# Nanobody design against a DinB-like protein

The target is a DinB-like domain-containing protein from unclassified Acidobacteriota, possibly one domain of a longer chain. Its binding site is mostly helical, with some loop residues.

Target sequence: MTSGRWVAIGIVCASLASGHVSHAQAPAPKPDPVLRDVLLQQWTDIGEKIIKMAEELPADKYDFRPTPEVRTFADVLRHVAFWNLYVQKTARGEKIDARQNELPKAEYPTKDKIVQALKRTFADATAELKKEAASPIAKRAGLWVTFTEHSGEHYGQLVVYYRLNGIVPPASRPGA

Starting nanobody (VHH): EVQLVESGGGLVQAGGSLRLSCVASGIFSRSSPMAWYRQPPGNERDWVATIVAGLINYADSVKGRFTVSRDNAKNTLYLQMNSLEPEDTATYYCWDPFAEIWGQGTLVTVSS

The predicted pose of the binder on its target:
Amino acid sequence: MTSGRWVAIGIVCASLASGHVSHAQAPAPKPDPVLRDVLLQQWTDIGEKIIKMAEELPADKYDFRPTPEVRTFADVLRHVAFWNLYVQKTARGEKIDARQNELPKAEYPTKDKIVQALKRTFADATAELKKEAASPIAKRAGLWVTFTEHSGEHYGQLVVYYRLNGIVPPASRPGA
Amino acid sequence: EVQLVESGGGLVQAGGSLRLSCVASGIFSRSSPMAWYRQPPGNERDWVATIVAGLINYADSVKGRFTVSRDNAKNTLYLQMNSLEPEDTATYYCWDPFAEIWGQGTLVTVSS
């Protein structure tokens, strides 16, 4: 259910802007500003919810984890921020090593540094999404859906961390 | 538990071709990025290629010679390696960063 339909949708129009391309006879995807706007809304919405949770959790709770087998709150945010950078670089066709998987703790050890990195990496990825013309967005829709879903998975994880600490998440408050 | 198993390695002469497979078993996310890495004898693992939702990026050293593809029905990632050279000799691994697992590797030896 998650990505299959979106991944499959690309097969007709992509044919992968590879260089064989190819003669004037190959069809170009039509612009679809509705698709870009939906992706942008969803990406922005999940980013804002995660940032608000990062800002509002007290610093002394940043090392909390429900069990030893899962990431701490801080490490979840370092992980999300890394994958925001990954999305930005991938959208630009730039290399990034997926083995890193998280921003390094040594460079981002505190709440303030983590929150700053999270805001910057969401903003940079959002800027890439805004730049894409409708034709490129059709080829890259799978990328944005995949990482909106990834952020949503971690948002849900962080909601549980909040609740286990007796705190109501910002987006779960009445009137939110 | 998710497991990744590579196969298709072997001995091949320079200029030859091989196709590697990475088969995933267990509960597996088809939306995860997947990657190929290689480890030359006595060296570090080097990135070869990544696939994310049909977008594929290659290391400069393999562009034009290697091709990644994915068969979701078989939960299999492929690496087609053409125009092999002795410096392509390595153990090849697939990597799933979301599950944080490596396969066990398949050895490719390219002789001159």

Numbering runs sequentially along each chain, without an antibody scheme. The site includes the target's aromatic Trp83, Tyr86 and Phe147, nonpolar Leu143, and charged Arg99 and Arg140. Every structure here, and every gain, loss or tie, is computed rather than measured. Each round makes substitutions in the incumbent, the best binder so far.

Round 1. Phe98Leu + Glu100Ser alters CDR3, where Phe98 rests against target Trp83, Phe147 and His150, and Glu100 forms a salt bridge with target Arg71 and a hydrogen bond with Asn101. If the binder takes on this pair, its engagement will likely be impaired, so the incumbent stays. The variant has no reliable pose. Leucine may fill the aromatic patch less well, but neither substitution is tested alone.

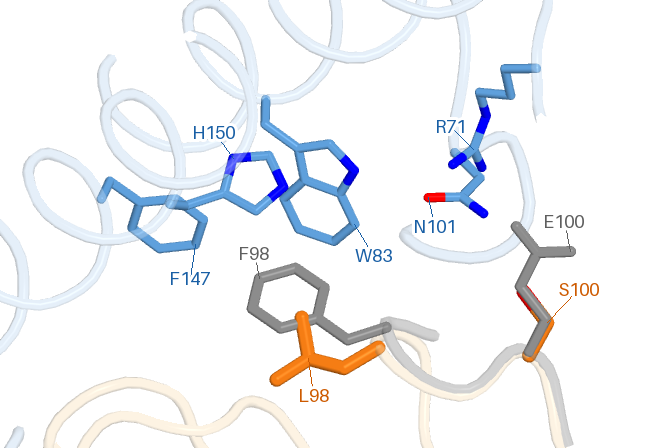
Phe98Leu + Glu100Ser is overlaid on the earlier pose, with old side chains gray, new ones orange, and target Arg71, Trp83, Asn101, Phe147 and His150 blue. Throughout, dashed lines are the polar contacts of just the one model drawn; the text goes by what most predictions agree on, which may be fewer bonds.

Round 2. In Ser31Thr + Val52Ile + Glu100Gln, the outgoing CDR1 serine grazes target Thr146, the CDR2 valine lies against target Leu143, and the glutamate bonds to target Arg71 and Asn101. The variant's affinity is estimated to be lower than the incumbent's, and it is dropped. Its placement is uncertain, so contacts cannot explain the loss.

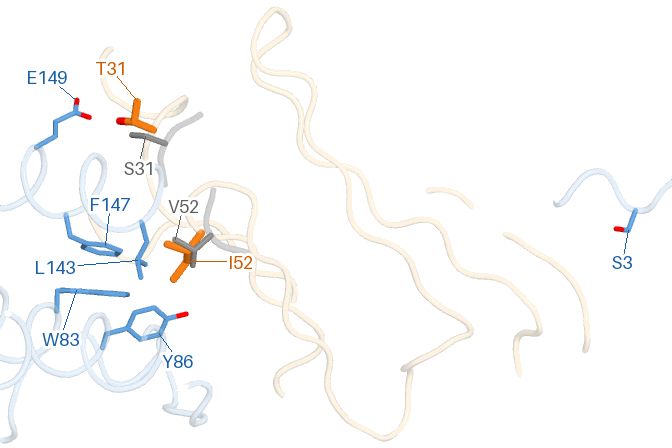
Val52Ile and Ser31Thr appear with target Tyr86, Leu143, Phe147 and Glu149.

Round 3. Val52Ile + Leu55Phe enlarges two CDR2 residues that meet target Leu143, with Leu55 also reaching target Arg140. Engineered into the incumbent, the pair is predicted to loosen binding and is not kept. No dependable pose emerges, and the cause remains open.

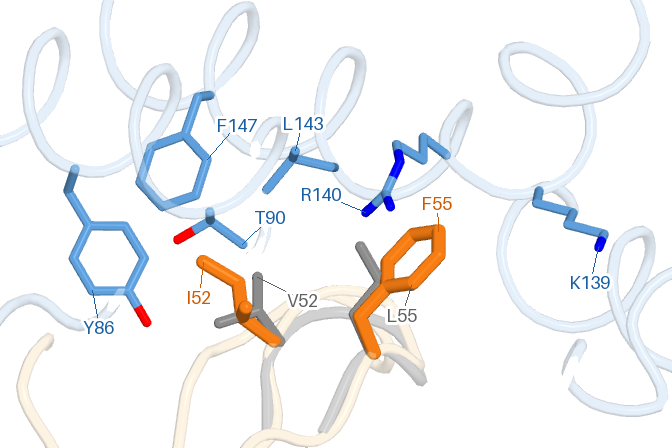
Val52Ile + Leu55Phe is overlaid on the earlier pose near target Arg140 and Leu143.

Round 4. Ala53Phe + Asn57Ser replaces a CDR2 alanine seated on target Gly142 and an asparagine that brushes target Thr90. With these substitutions, engagement will likely be impaired, and the starting design remains. The variant cannot be placed reliably. A glycine lets a partner approach a helix closely, so a phenyl ring may lack room.

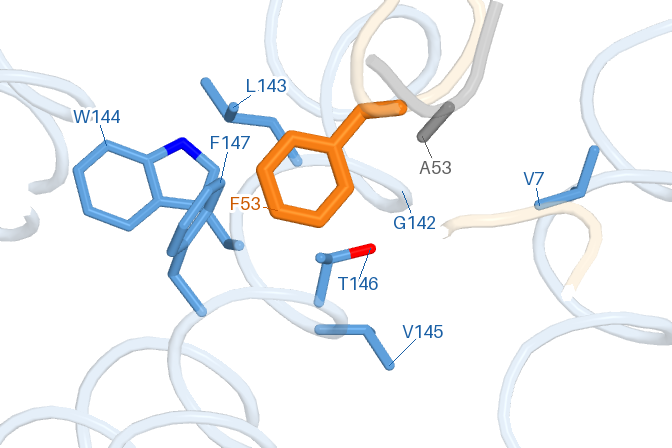
Ala53Phe is overlaid on the earlier pose near target Gly142, Leu143 and Thr146.

Round 5. Pro97Met + Glu100Gln changes a CDR3 proline lying against target Trp83 and Ala98, and the glutamate bonded to target Arg71 and Asn101. Affinity is estimated to be higher, and the variant becomes the incumbent. Met97 keeps the proline's partners and adds target Tyr86, while Gln100 rests on target Asn101 without the salt bridge. The long, flexible methionine plausibly fits the aromatic surface better, though its contribution is not isolated.

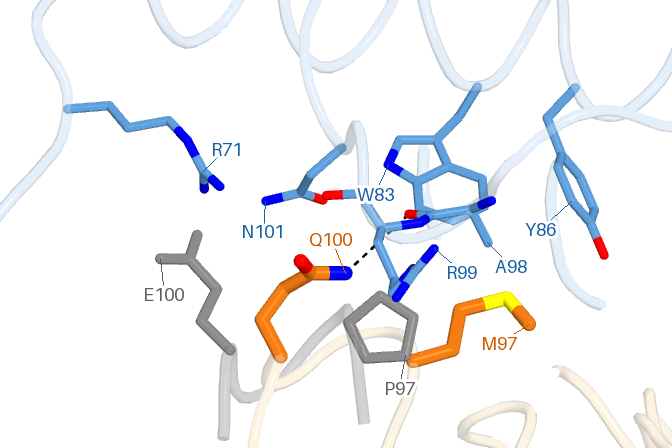
Pro97Met + Glu100Gln appears with target Arg71, Trp83, Tyr86, Ala98 and Asn101.

Round 6. Arg30Ser + Gln100Gly removes a CDR1 arginine with no lasting target contact and the glutamine beside target Asn101. In the incumbent, the pair is predicted to loosen binding greatly and is discarded. There is no trustworthy pose, but glycine may cost both a side-chain contact and some CDR3 rigidity.

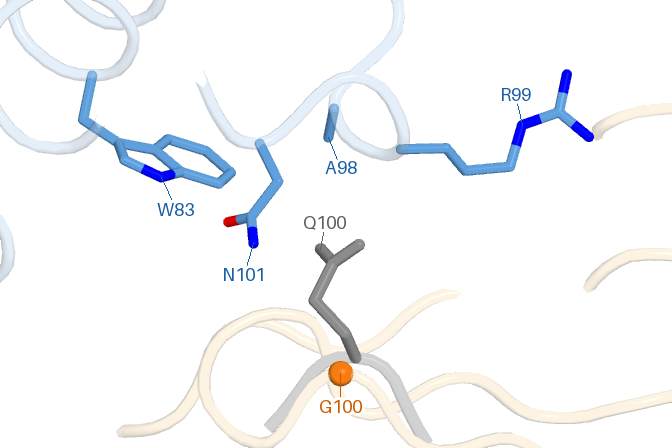
Gln100Gly is overlaid on the earlier pose near target Arg99 and Asn101.

Round 7. Met97Leu + Phe98Tyr alters the methionine on target Trp83, Tyr86 and Ala98, and the phenylalanine now on target Thr146, Phe147 and His150. If the binder takes on both, engagement will likely be severely impaired, so neither is kept. The new contacts are unresolved. Leucine's branching or tyrosine's added hydroxyl may be hard to accommodate in a close fit.

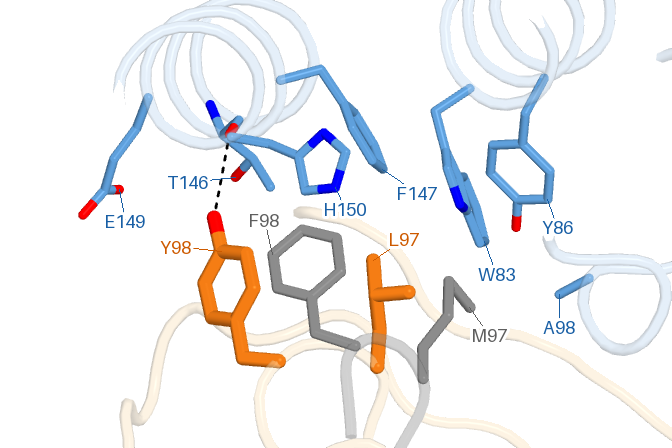
Met97Leu + Phe98Tyr appears with target Trp83, Tyr86, Phe147 and His150.

Round 8. Ser31Thr adds a methyl group to a CDR1 residue that skims target Thr146 and Glu149. The variant's affinity is estimated to exceed the incumbent's, and the substitution is carried forward. Thr31 makes no persistent contact, so the interface does not explain the gain. An effect on loop shape is one possibility.

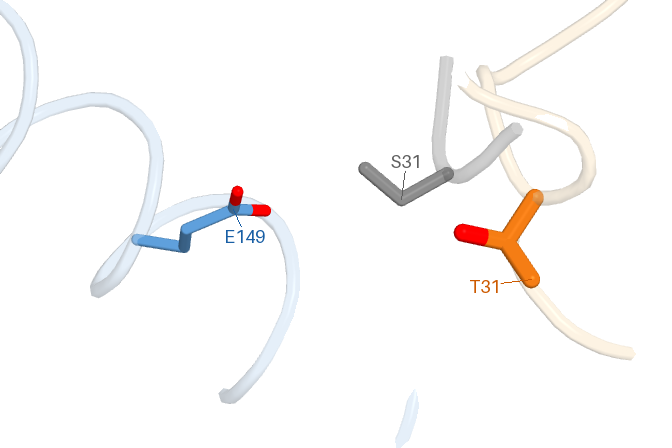
Ser31Thr appears with target Glu149.

Round 9. Thr50Ser + Asn57Leu + Trp95His changes two CDR2 residues that lightly touch target Tyr86 and Thr90, respectively, and a CDR3 tryptophan lying on target Ala98 and Arg99. Built into the incumbent, the set is predicted to loosen binding sharply and is rejected. No clear pose results. Losing the broad indole ring against the arginine is a plausible cause, though the other substitutions may contribute.

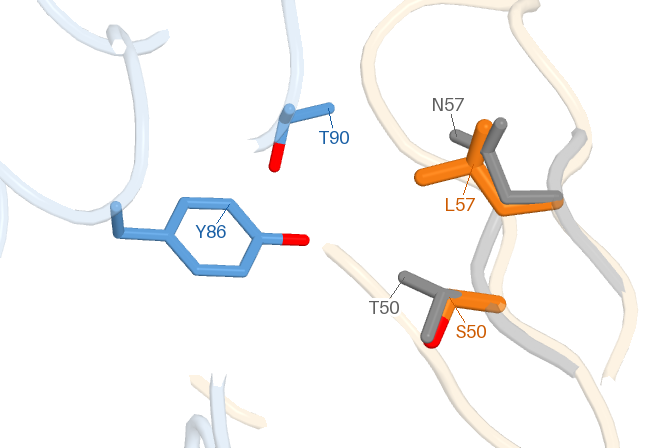
Asn57Leu and Thr50Ser are overlaid on the earlier pose near target Tyr86 and Thr90.

Round 10. Val52Ile + Asn57Gln lengthens the valine on target Leu143 and Thr146 and the asparagine grazing target Thr90. With this pair, engagement will likely be enhanced, and it enters the incumbent. The binder shifts, Ile52 adds target Tyr86 and Phe147 to the valine's partners, and Gln57 brushes target Thr90 and Gly93. Fuller hydrophobic packing is the likely reason. Val52Ile also features in the losses of rounds 2 and 3, which suggests that the accompanying residues matter.

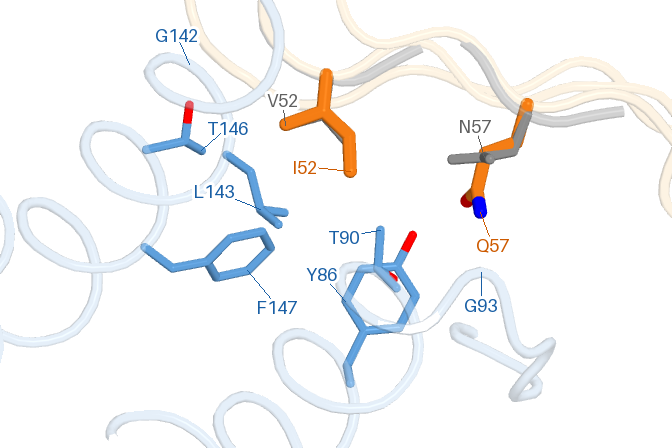
Val52Ile + Asn57Gln appears with target Tyr86, Thr90, Gly93, Leu143 and Phe147.

Round 11. Ala53Gln + Phe98Tyr adds polar bulk to the alanine on target Gly142 and the ring on target Thr146, Phe147 and His150. Affinity is estimated to be far lower, and the incumbent stands. The variant has no settled pose. Both positions have now been enlarged in two losing variants each, which hints at limited room, although neither is changed alone.

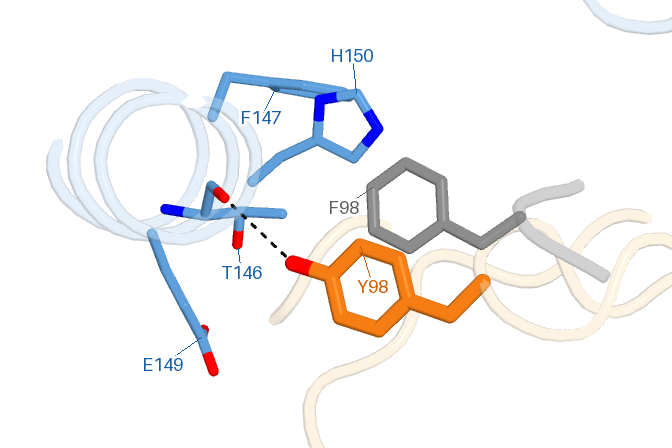
Phe98Tyr appears with target Thr146, Phe147, Glu149 and His150.

Round 12. Leu55Asp + Gln100Ala replaces the leucine against target Leu143 and the glutamine against target Asn101. Engineered into the incumbent, the pair is expected to loosen binding greatly and is dropped. Its placement is uncertain. A carboxylate probably suits the nonpolar Leu143 poorly, and alanine may be too short to reach Asn101.

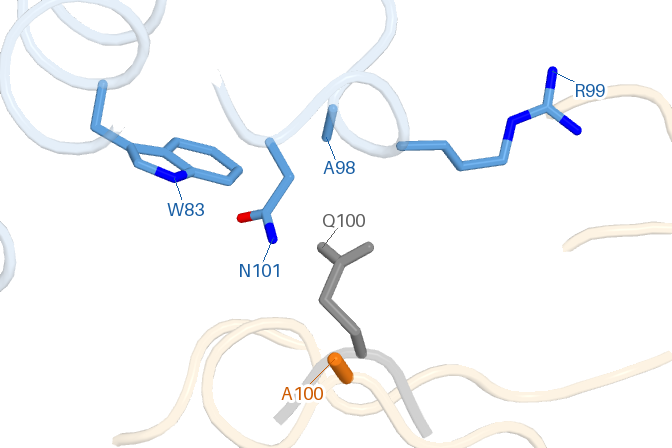
Gln100Ala is overlaid on the earlier pose near target Arg99 and Asn101.

Round 13. Thr31Leu + Leu55Met changes a threonine that now skims target Thr146 and Glu149, and the leucine on target Leu143. If the binder takes on both, engagement will likely be preserved, and the incumbent is retained. In a shifted pose, Leu31 grazes target Thr146, while Met55 meets target Arg140 and Leu143. Methionine seems to supply comparable nonpolar packing, though opposing effects could also cancel.

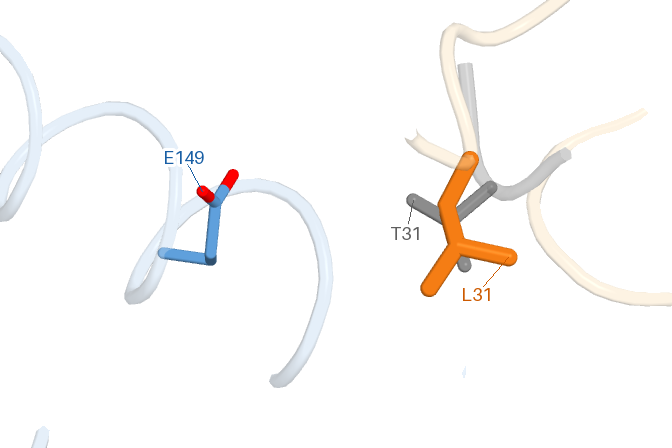
Thr31Leu appears with target Glu149.

Round 14. Arg30Ser + Ser32Thr + Leu55Phe alters two CDR1 residues without lasting target contacts and the leucine on target Leu143. Affinity is estimated to be higher, and all three are carried forward. The binder moves again, Phe55 lies against target Thr90 and Arg140, and binder Met97 loses target Tyr86. Binder Ser30 and Thr32 gain no stable contact. The flat ring may suit the arginine's side chain in this pose, but Leu55Phe is also part of the loss in round 3, and CDR1 could contribute indirectly.

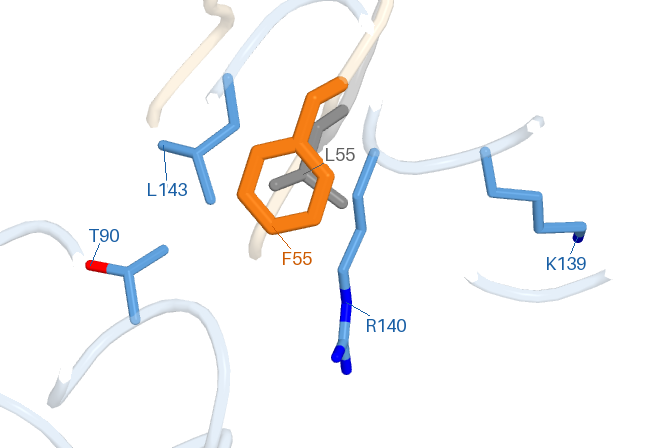
Leu55Phe appears with target Thr90, Lys139, Arg140 and Leu143.

Round 15. Gln57Thr + Trp95Val + Met97Phe replaces the glutamine brushing target Thr90 and Glu94, the tryptophan on target Ala98 and Arg99, and the methionine on target Trp83. In the incumbent, the set is predicted to loosen binding sharply and is rejected. No reliable pose is available. Valine may leave the arginine uncovered, or phenylalanine may be too rigid to replace methionine.

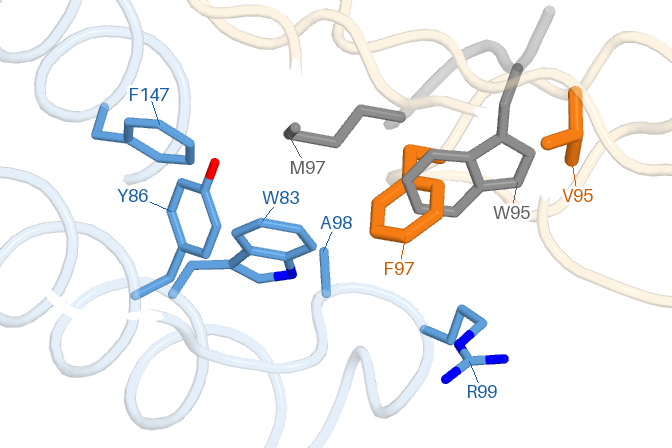
Met97Phe and Trp95Val appear with target Trp83, Tyr86, Ala98 and Arg99.

The best design overall comes from round 14 and carries Arg30Ser + Ser31Thr + Ser32Thr + Val52Ile + Leu55Phe + Asn57Gln + Pro97Met + Glu100Gln. It is predicted to bind far better than the starting nanobody, and its interface is modelled with confidence.

Final sequence: EVQLVESGGGLVQAGGSLRLSCVASGIFSSTTPMAWYRQPPGNERDWVATIIAGFIQYADSVKGRFTVSRDNAKNTLYLQMNSLEPEDTATYYCWDMFAQIWGQGTLVTVSS

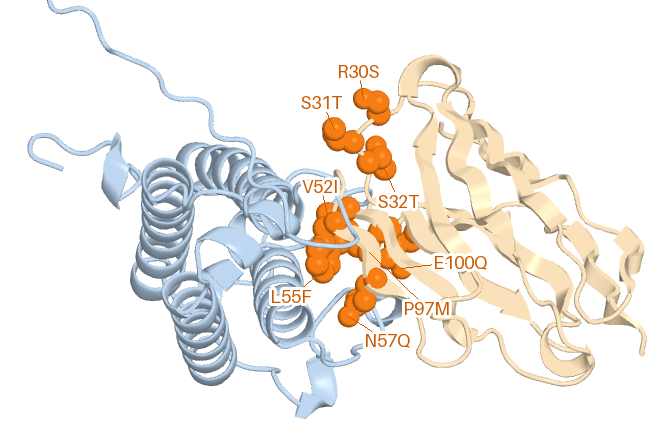
The final complex shows the target in pale blue and the binder in pale orange, with side chains that differ from the start as orange spheres.

The predictions favor an interface built on close packing by CDR2 and CDR3. In CDR2, that means a branched hydrophobic Ile52 against target Tyr86, Leu143, Thr146 and Phe147, a small Ala53 over target Gly142, and a large nonpolar residue at 55, here phenylalanine against target Thr90 and Arg140. In CDR3, they favor a broad Trp95 on target Ala98 and Arg99, a flexible Met97 on target Trp83, an aromatic Phe98 on target Thr146, Phe147 and His150, and a long, neutral Gln100 beside target Asn101. The binder's framework Tyr37 and Trp102 also meet target Arg99. In CDR1, Pro33 rests on target Thr146, and threonine is preferred to serine at 31.

The predictions disfavor variants with bulk at binder position 53, aspartate at 55, smaller residues at 95, leucine or phenylalanine at 97, leucine or tyrosine at 98, or very short residues at 100. Each of these is tested only in combination, so its individual cost is uncertain.